# Substitutions in a minibinder against the BNIP2 CRAL-TRIO domain

The target is the CRAL-TRIO domain of human BCL2/adenovirus E1B 19 kDa protein-interacting protein 2.

Target sequence: IEPYKKVISHGGYYGDGLNAIVVFAVCFMPESSQPNYRYLMDNLFKYVIGTLELLVAENYMIVYLNGATTRRKMPSLGWLRKCYQQIDRRLRKNLKSLIIVHPSWFIRTLLAVTRPFISSKFSQKIRYVFNLAELAELVPMEYVGIPECIKQVDQELN

Starting binder sequence: SEEKEKKLEDLYSSVLGVSFLLLIEKKGVSDDDDDDEEENKKKFDKALKVVEDFKEFMYEIIMNQ

In silico complex, binder last:
Amino acid sequence: IEPYKKVISHGGYYGDGLNAIVVFAVCFMPESSQPNYRYLMDNLFKYVIGTLELLVAENYMIVYLNGATTRRKMPSLGWLRKCYQQIDRRLRKNLKSLIIVHPSWFIRTLLAVTRPFISSKFSQKIRYVFNLAELAELVPMEYVGIPECIKQVDQELN
Amino acid sequence: SEEKEKKLEDLYSSVLGVSFLLLIEKKGVSDDDDDDEEENKKKFDKALKVVEDFKEFMYEIIMNQ
């Protein structure tokens, strides 16, 4: 399960408030065709929840690496609902910014249609970054382990 | 085709990204402390249905090009 722990990683601290940097790299999600898929997803669940629980008492920022995800990497709705039930309600309070790297028309449109379910304060924390050079201006890149697949997305867009 | 596959990859990552965002947006210590645990779960389920409907809708558009 070690390679799948890269889906969510805690790389270090940055800025005046010593904000924890949390990276979501969904291109590392297990494929449903994997042997022991249920076991892998159960352990990934525990790891994701454990990582997020560390952030409840911390100021943090999220870097979401958009792209390079296939249908077989999509978790079940049940898995997502399980995460929802275990995630501490205090987590959103300490989020300082959510950086979406390589936002496409799809993610921007989907955020617009889901807007009624998102508070105005939370929406104001969302920031778009269109290439890795722009990201480097906002976070120390040594704390963001950029997957090769995301580097390829960046090259194709620029 | 390769073009369709790249659009699908973008769609799926976008869908998953918003799904995770909705998990994080989950009501924390909020001013609406009268929130029922079951009512908040229903709100999340409704948001996920919007996301799922978007995915299915865009999938059909992409595949019918």

All structures and binding outcomes described here are computed predictions, and none has been measured.

## Round 1

With the binder substitutions E9P, S13L and E25D, all in helix 1, predicted binding is about the same. L13 gives up serine's hydrogen bonds around target N66 but meets target V26, a possible compensation. The shorter D25 keeps the salt bridge to target R92. The starting design remains the baseline.

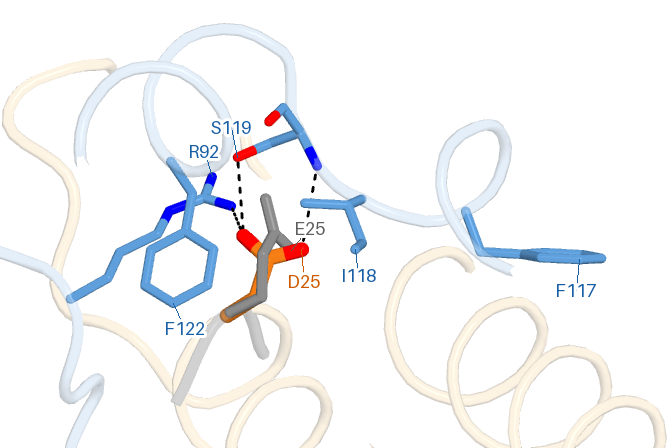
E25D beside target R92, S119 and F122, with the old side chain gray, the new one orange and target residues blue. Each close-up shows one of several predicted models, with close polar atoms joined by dashes; the text follows the consensus of the predictions, so the two can differ.

## Round 2

F20Q, L23Y and F44M are predicted to weaken binding greatly, and no reliable pose emerges. In the baseline, binder F20 rests against target V26 and W79, while binder L23 and F44 both contact target Y84. A polar glutamine or bulkier tyrosine may disrupt this largely hydrophobic packing.

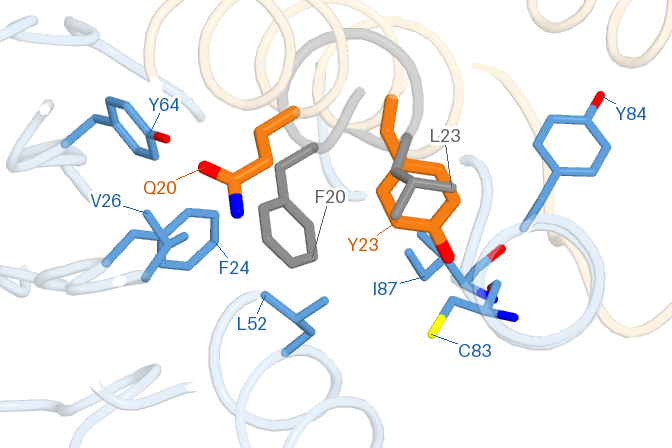
L23Y and F20Q overlaid on the baseline pose, near target V26, C83, Y84 and I87.

## Round 3

The variant with V15A, L16Y and I24R ranks far lower. A15 loses its packing with target M74, though Y16 adds hydrogen bonds to the nearby target backbone. R24 trades hydrophobic contact with target L52, I62 and F122 for a hydrogen bond to target Y60. Putting a charge in that pocket is a likely cost.

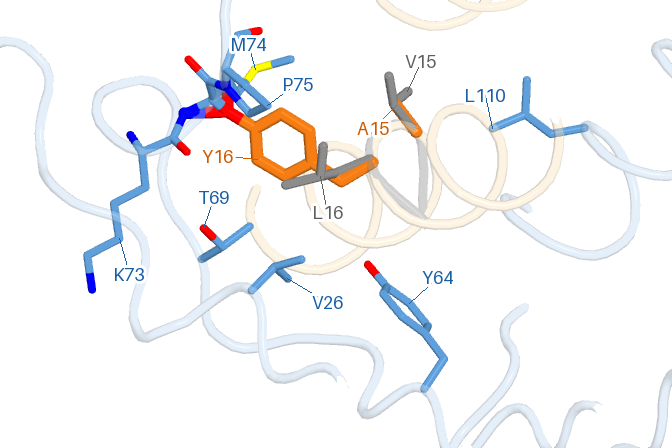
L16Y and V15A with target V26, K73, M74, P75 and L110.

## Round 4

Predicted binding is much weaker with F20L, I24R and F44I, and the binder cannot be placed with confidence. Arginine at position 24 is again suspect, but the loss of an aromatic ring from each helix could also contribute.

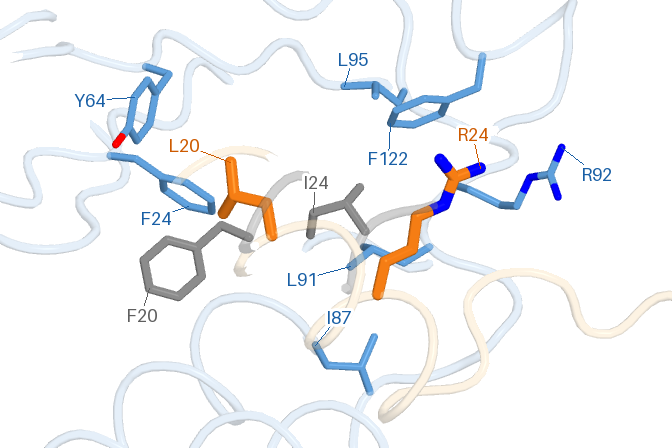
I24R and F20L overlaid on the baseline pose, near target F24, Y64, L91 and F122.

## Round 5

Together, L21Q, L23R and A47G are predicted to be very harmful, leaving no dependable pose. The baseline's L21 sits among target L98, L111, I118, F122 and I126, poor surroundings for an amide. Arginine also brings charge to a hydrophobic contact, and glycine removes the methyl group facing target F117.

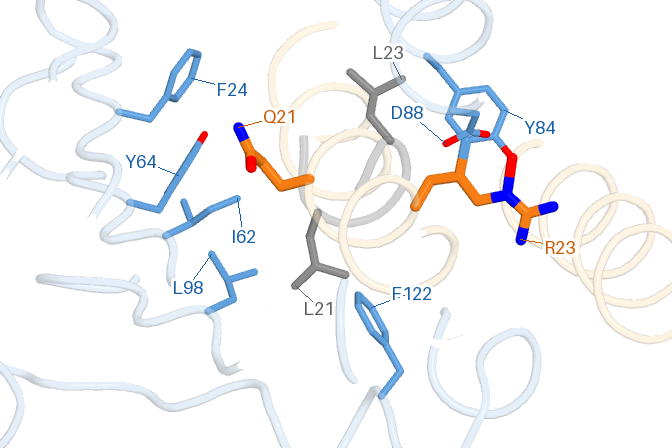
L21Q and L23R with target Y84, D88, L98 and F122.

## Round 6

With I24L, S30D and V51I, the design is predicted to bind more tightly. L24 stays against target I62 and F122, while the larger I51 in helix 2 reaches target T114 as well as L110. D30, in the binder's loop, has no stable partner. Better hydrophobic fit is plausible, though no substitution is isolated. All three enter the baseline.

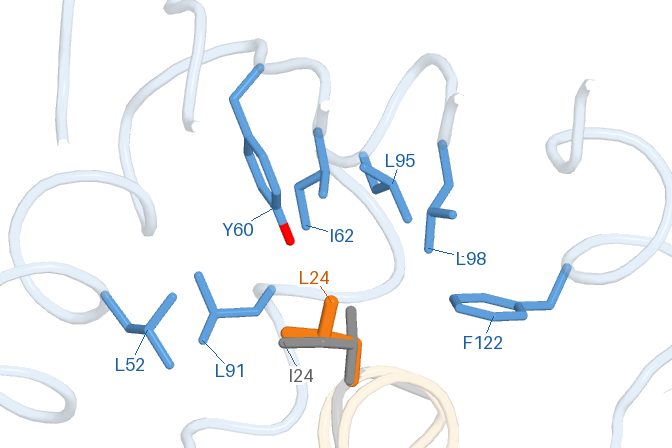
I24L among target L52, I62, L91 and F122.

## Round 7

F20Y, L23M and K41R rank far lower than the new baseline. M23 keeps leucine's partners and R41 settles against target Y84, but Y20 only grazes target V26 and W79, where phenylalanine packed. The added hydroxyl may fit poorly in this hydrophobic site.

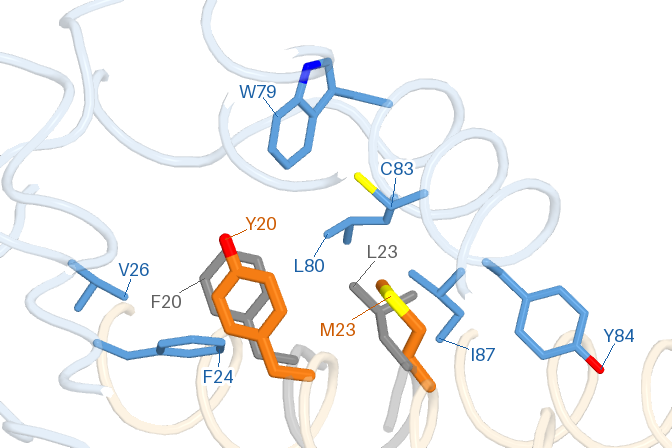
L23M and F20Y with target V26, W79, L80, C83 and Y84.

## Round 8

The combination of L8W, L11I and E52K is predicted to weaken binding. Neither W8 nor K52 finds a lasting contact, and I11 still meets target F106. Elsewhere, binder I62 loses target F106 and binder S14 loses its backbone hydrogen bond to target N66, but the contacts point to no single cause.

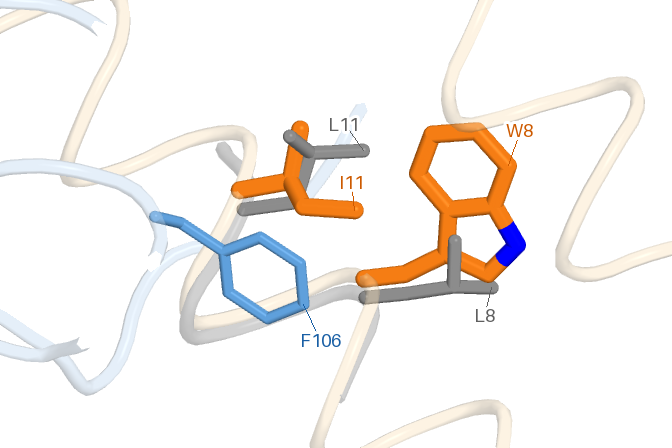
L11I and L8W with target F106.

## Round 9

E9Q, Y12F and N40H are predicted to be harmless, though they are not carried forward. F12 keeps tyrosine's contacts with target T69, T70, R71 and M74, suggesting that the hydroxyl is dispensable. Q9 adds contact with target A68, and H40 preserves the backbone hydrogen bond to target Y84.

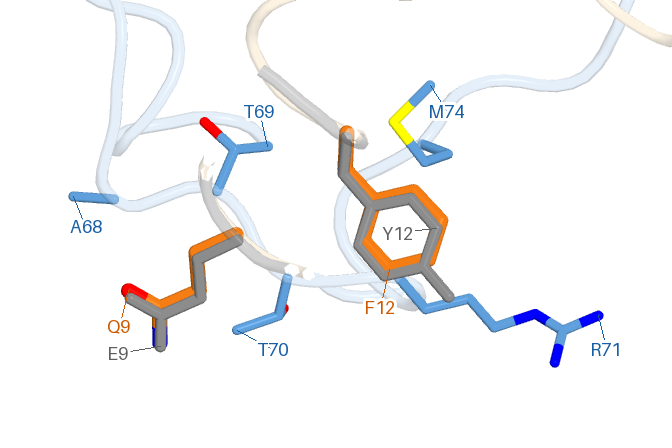
Y12F and E9Q along target A68, T69, T70, R71 and M74.

## Round 10

D32A, D45R and F54L leave the ranking about level, so the baseline stands. R45 replaces a salt bridge to target R81 with neighbouring like charges, suggesting that the bridge matters little. L54 leaves target F106 and T109 but keeps target L110 and gains V113. A32 has no consistent target contact.

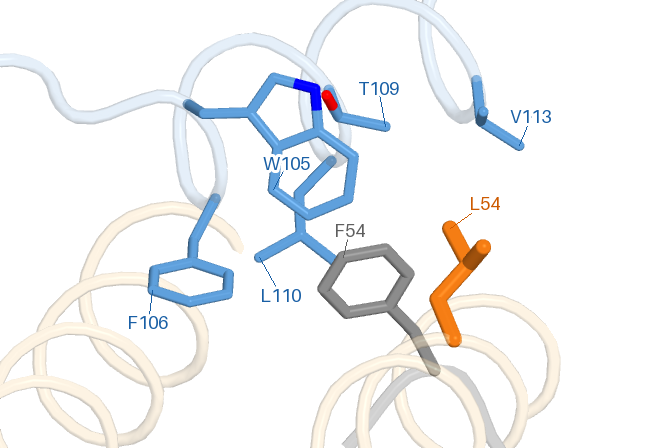
F54L beside target F106, T109, L110 and V113.

## Round 11

A binder carrying D10E, S14K and K26M is predicted to bind far more weakly. Binder positions 10 and 14 both lose hydrogen bonds to target S104, and M26 loses lysine's bonds to the backbone of target Y84 and I87. The long K14 may be unable to mimic serine's close polar fit beside target N66, S104 and I107.

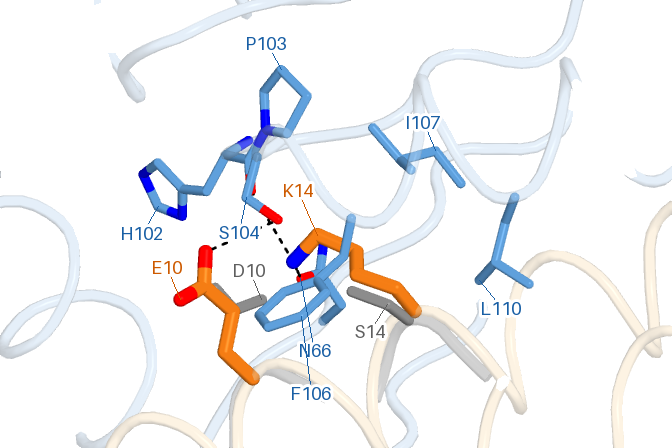
S14K and D10E with target N66, H102, S104, F106 and I107.

## Round 12

Predicted binding is far weaker after E9D, L22D and G28L, with no trustworthy pose. D22 puts a charge where leucine lay against target I118. Leucine at 28 may also restrict the binder's loop, where glycine's backbone bonded to target R92.

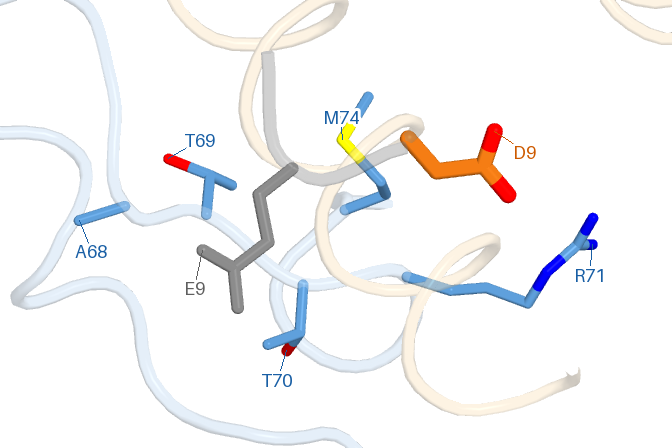
E9D overlaid on the baseline pose, near target A68, T69 and T70.

## Round 13

S14Y, D31W and D35W rank much lower. Both loop tryptophans gain packing against target R89, while Y14 forms new hydrogen bonds but loses serine's bond to the backbone of target I107. Binder D10 also loses its bond to target S104. Crowding at position 14 would fit round 11 too, although removing the loop's acidic residues may matter.

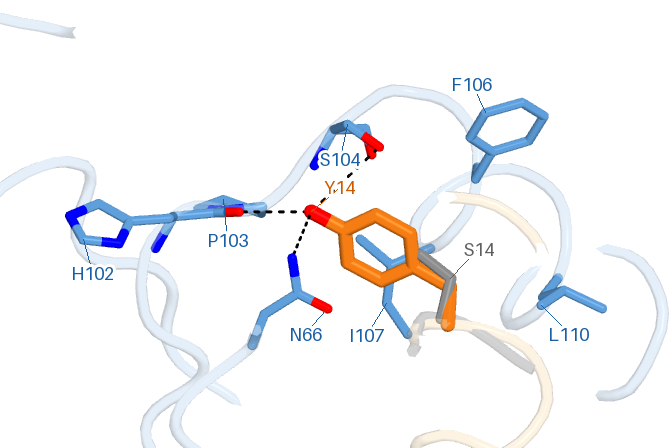
S14Y among target N66, H102, P103, S104 and I107.

## Round 14

V15I, V18I and K26R are predicted to weaken binding sharply. I15 still contacts target M74, but I18 loses target I107, and R26 lacks lysine's hydrogen bonds to the backbone of target Y84 and I87. Those bonds also vanish in round 11, so lysine's geometry may matter beyond its charge.

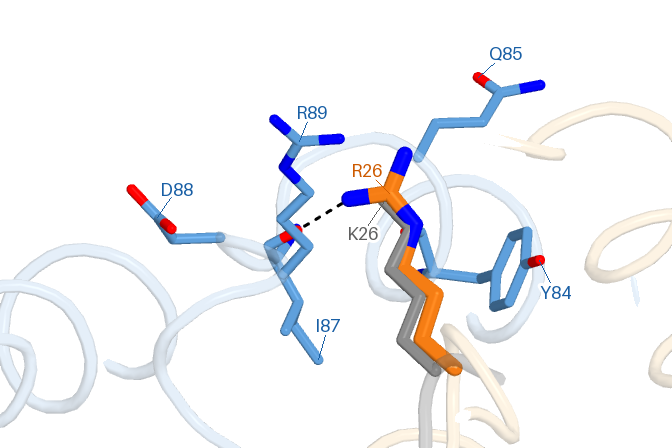
K26R beside target Y84, I87 and R89.

## Round 15

E9Q, D10F and E25D are predicted to strengthen binding. F10 gives up the hydrogen bond to target S104 and spreads its ring across target N66, G67, S104, F106 and V153. Q9 adds target A68, and D25 retains target R92 and S119. Since E9Q and E25D each appeared in neutral variants, the aromatic packing is a plausible but unproven explanation. This variant becomes the baseline.

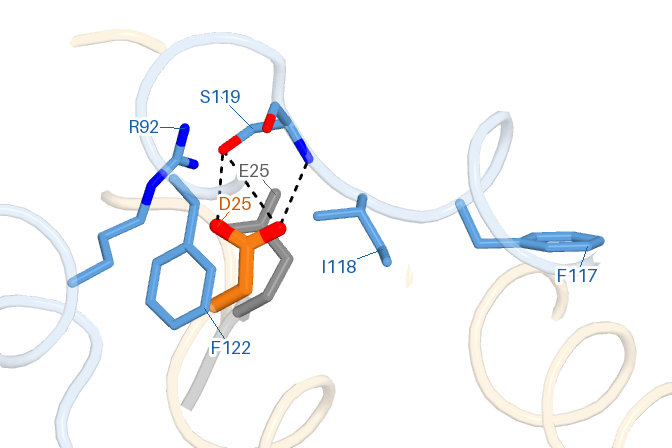
E25D with target R92, I118, S119 and F122.

## Round 16

With V15A, S19Y and N40H, predicted binding is essentially unchanged, and the baseline is kept. Y19 adds a hydrogen bond to the backbone of target L80, while A15 and H40 only brush target M74 and Y84, respectively. Gains and losses may cancel, or these positions may simply be tolerant.

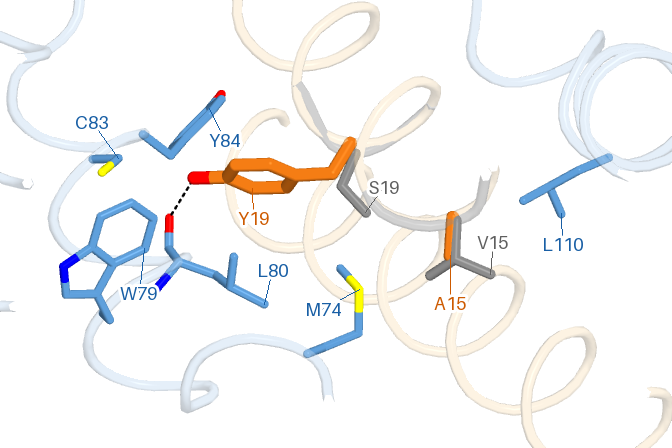
S19Y and V15A with target M74, L80, Y84 and L110.

## Round 17

L24I, V29P and L48V rank alongside the baseline and are not adopted. I24 holds target L52, I62 and F122 and adds L91, so this pocket seems to accept either isomer. Binder P29 leans on target R89, and binder V48 on target L77.

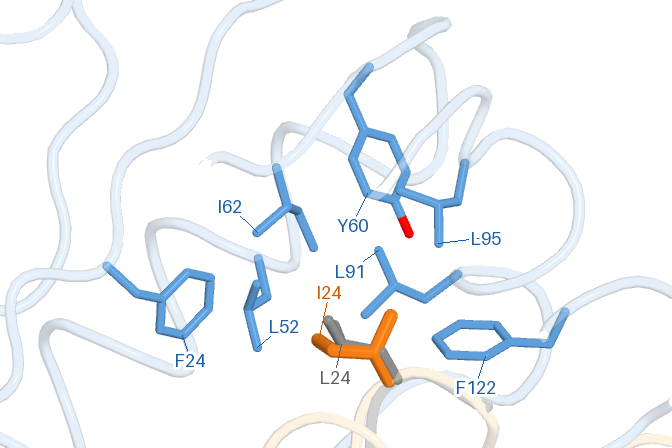
L24I among target L52, I62, L91 and F122.

## Round 18

The set K6R, V15S and L24V is predicted to be harmful. R6 preserves the salt bridge to target E156, but S15 loses target M74, and V24 no longer reaches target L52 or I62. Valine may be too short for the pocket, though the polar serine could share the blame.

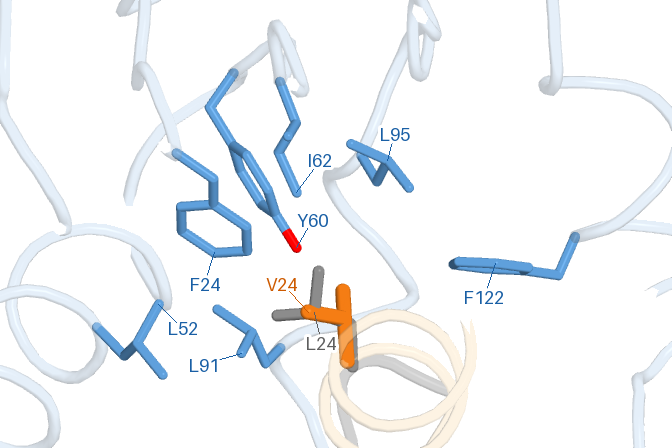
L24V among target L52, I62, L91 and F122.

## The final design

The best design is the baseline from round 15, carrying E9Q, D10F, I24L, E25D, S30D and V51I. It ranks far higher than the start, and its interface is predicted with confidence.

Final binder sequence: SEEKEKKLQFLYSSVLGVSFLLLLDKKGVDDDDDDDEEENKKKFDKALKVIEDFKEFMYEIIMNQ

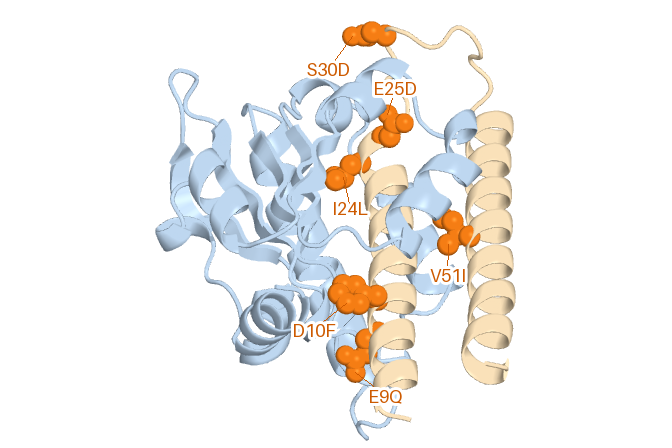
The final complex, with the target pale blue, the binder pale orange and side chains that differ from the start as orange spheres.

## What this target wants from a binder

Because substitutions came in groups, preferences at single positions are inferences. The predictions favor a hydrophobic stretch on binder helix 1: phenylalanine at 20 against target V26 and W79, leucines at 21 to 23, and leucine or isoleucine at 24 against target L52, I62 and F122. Aromatic rings suit position 10, beside target F106, and position 12, beside target T69 and M74.

The favored polar contacts are a small serine at 14 near target S104, an acidic residue at 25 for target R92 and S119, and lysine at 26 for the backbone of target Y84 and I87. Helix 2 adds hydrophobic packing against target Y84, F106, L110 and F117, with some freedom at binder positions 40, 45 and 54.

The predictions disfavor variants with polar or charged groups at binder positions 20 to 24, bulk at 14, or a replacement for lysine at 26. Even conservative changes around these sites warrant caution, and extra contacts alone do not ensure stronger predicted binding.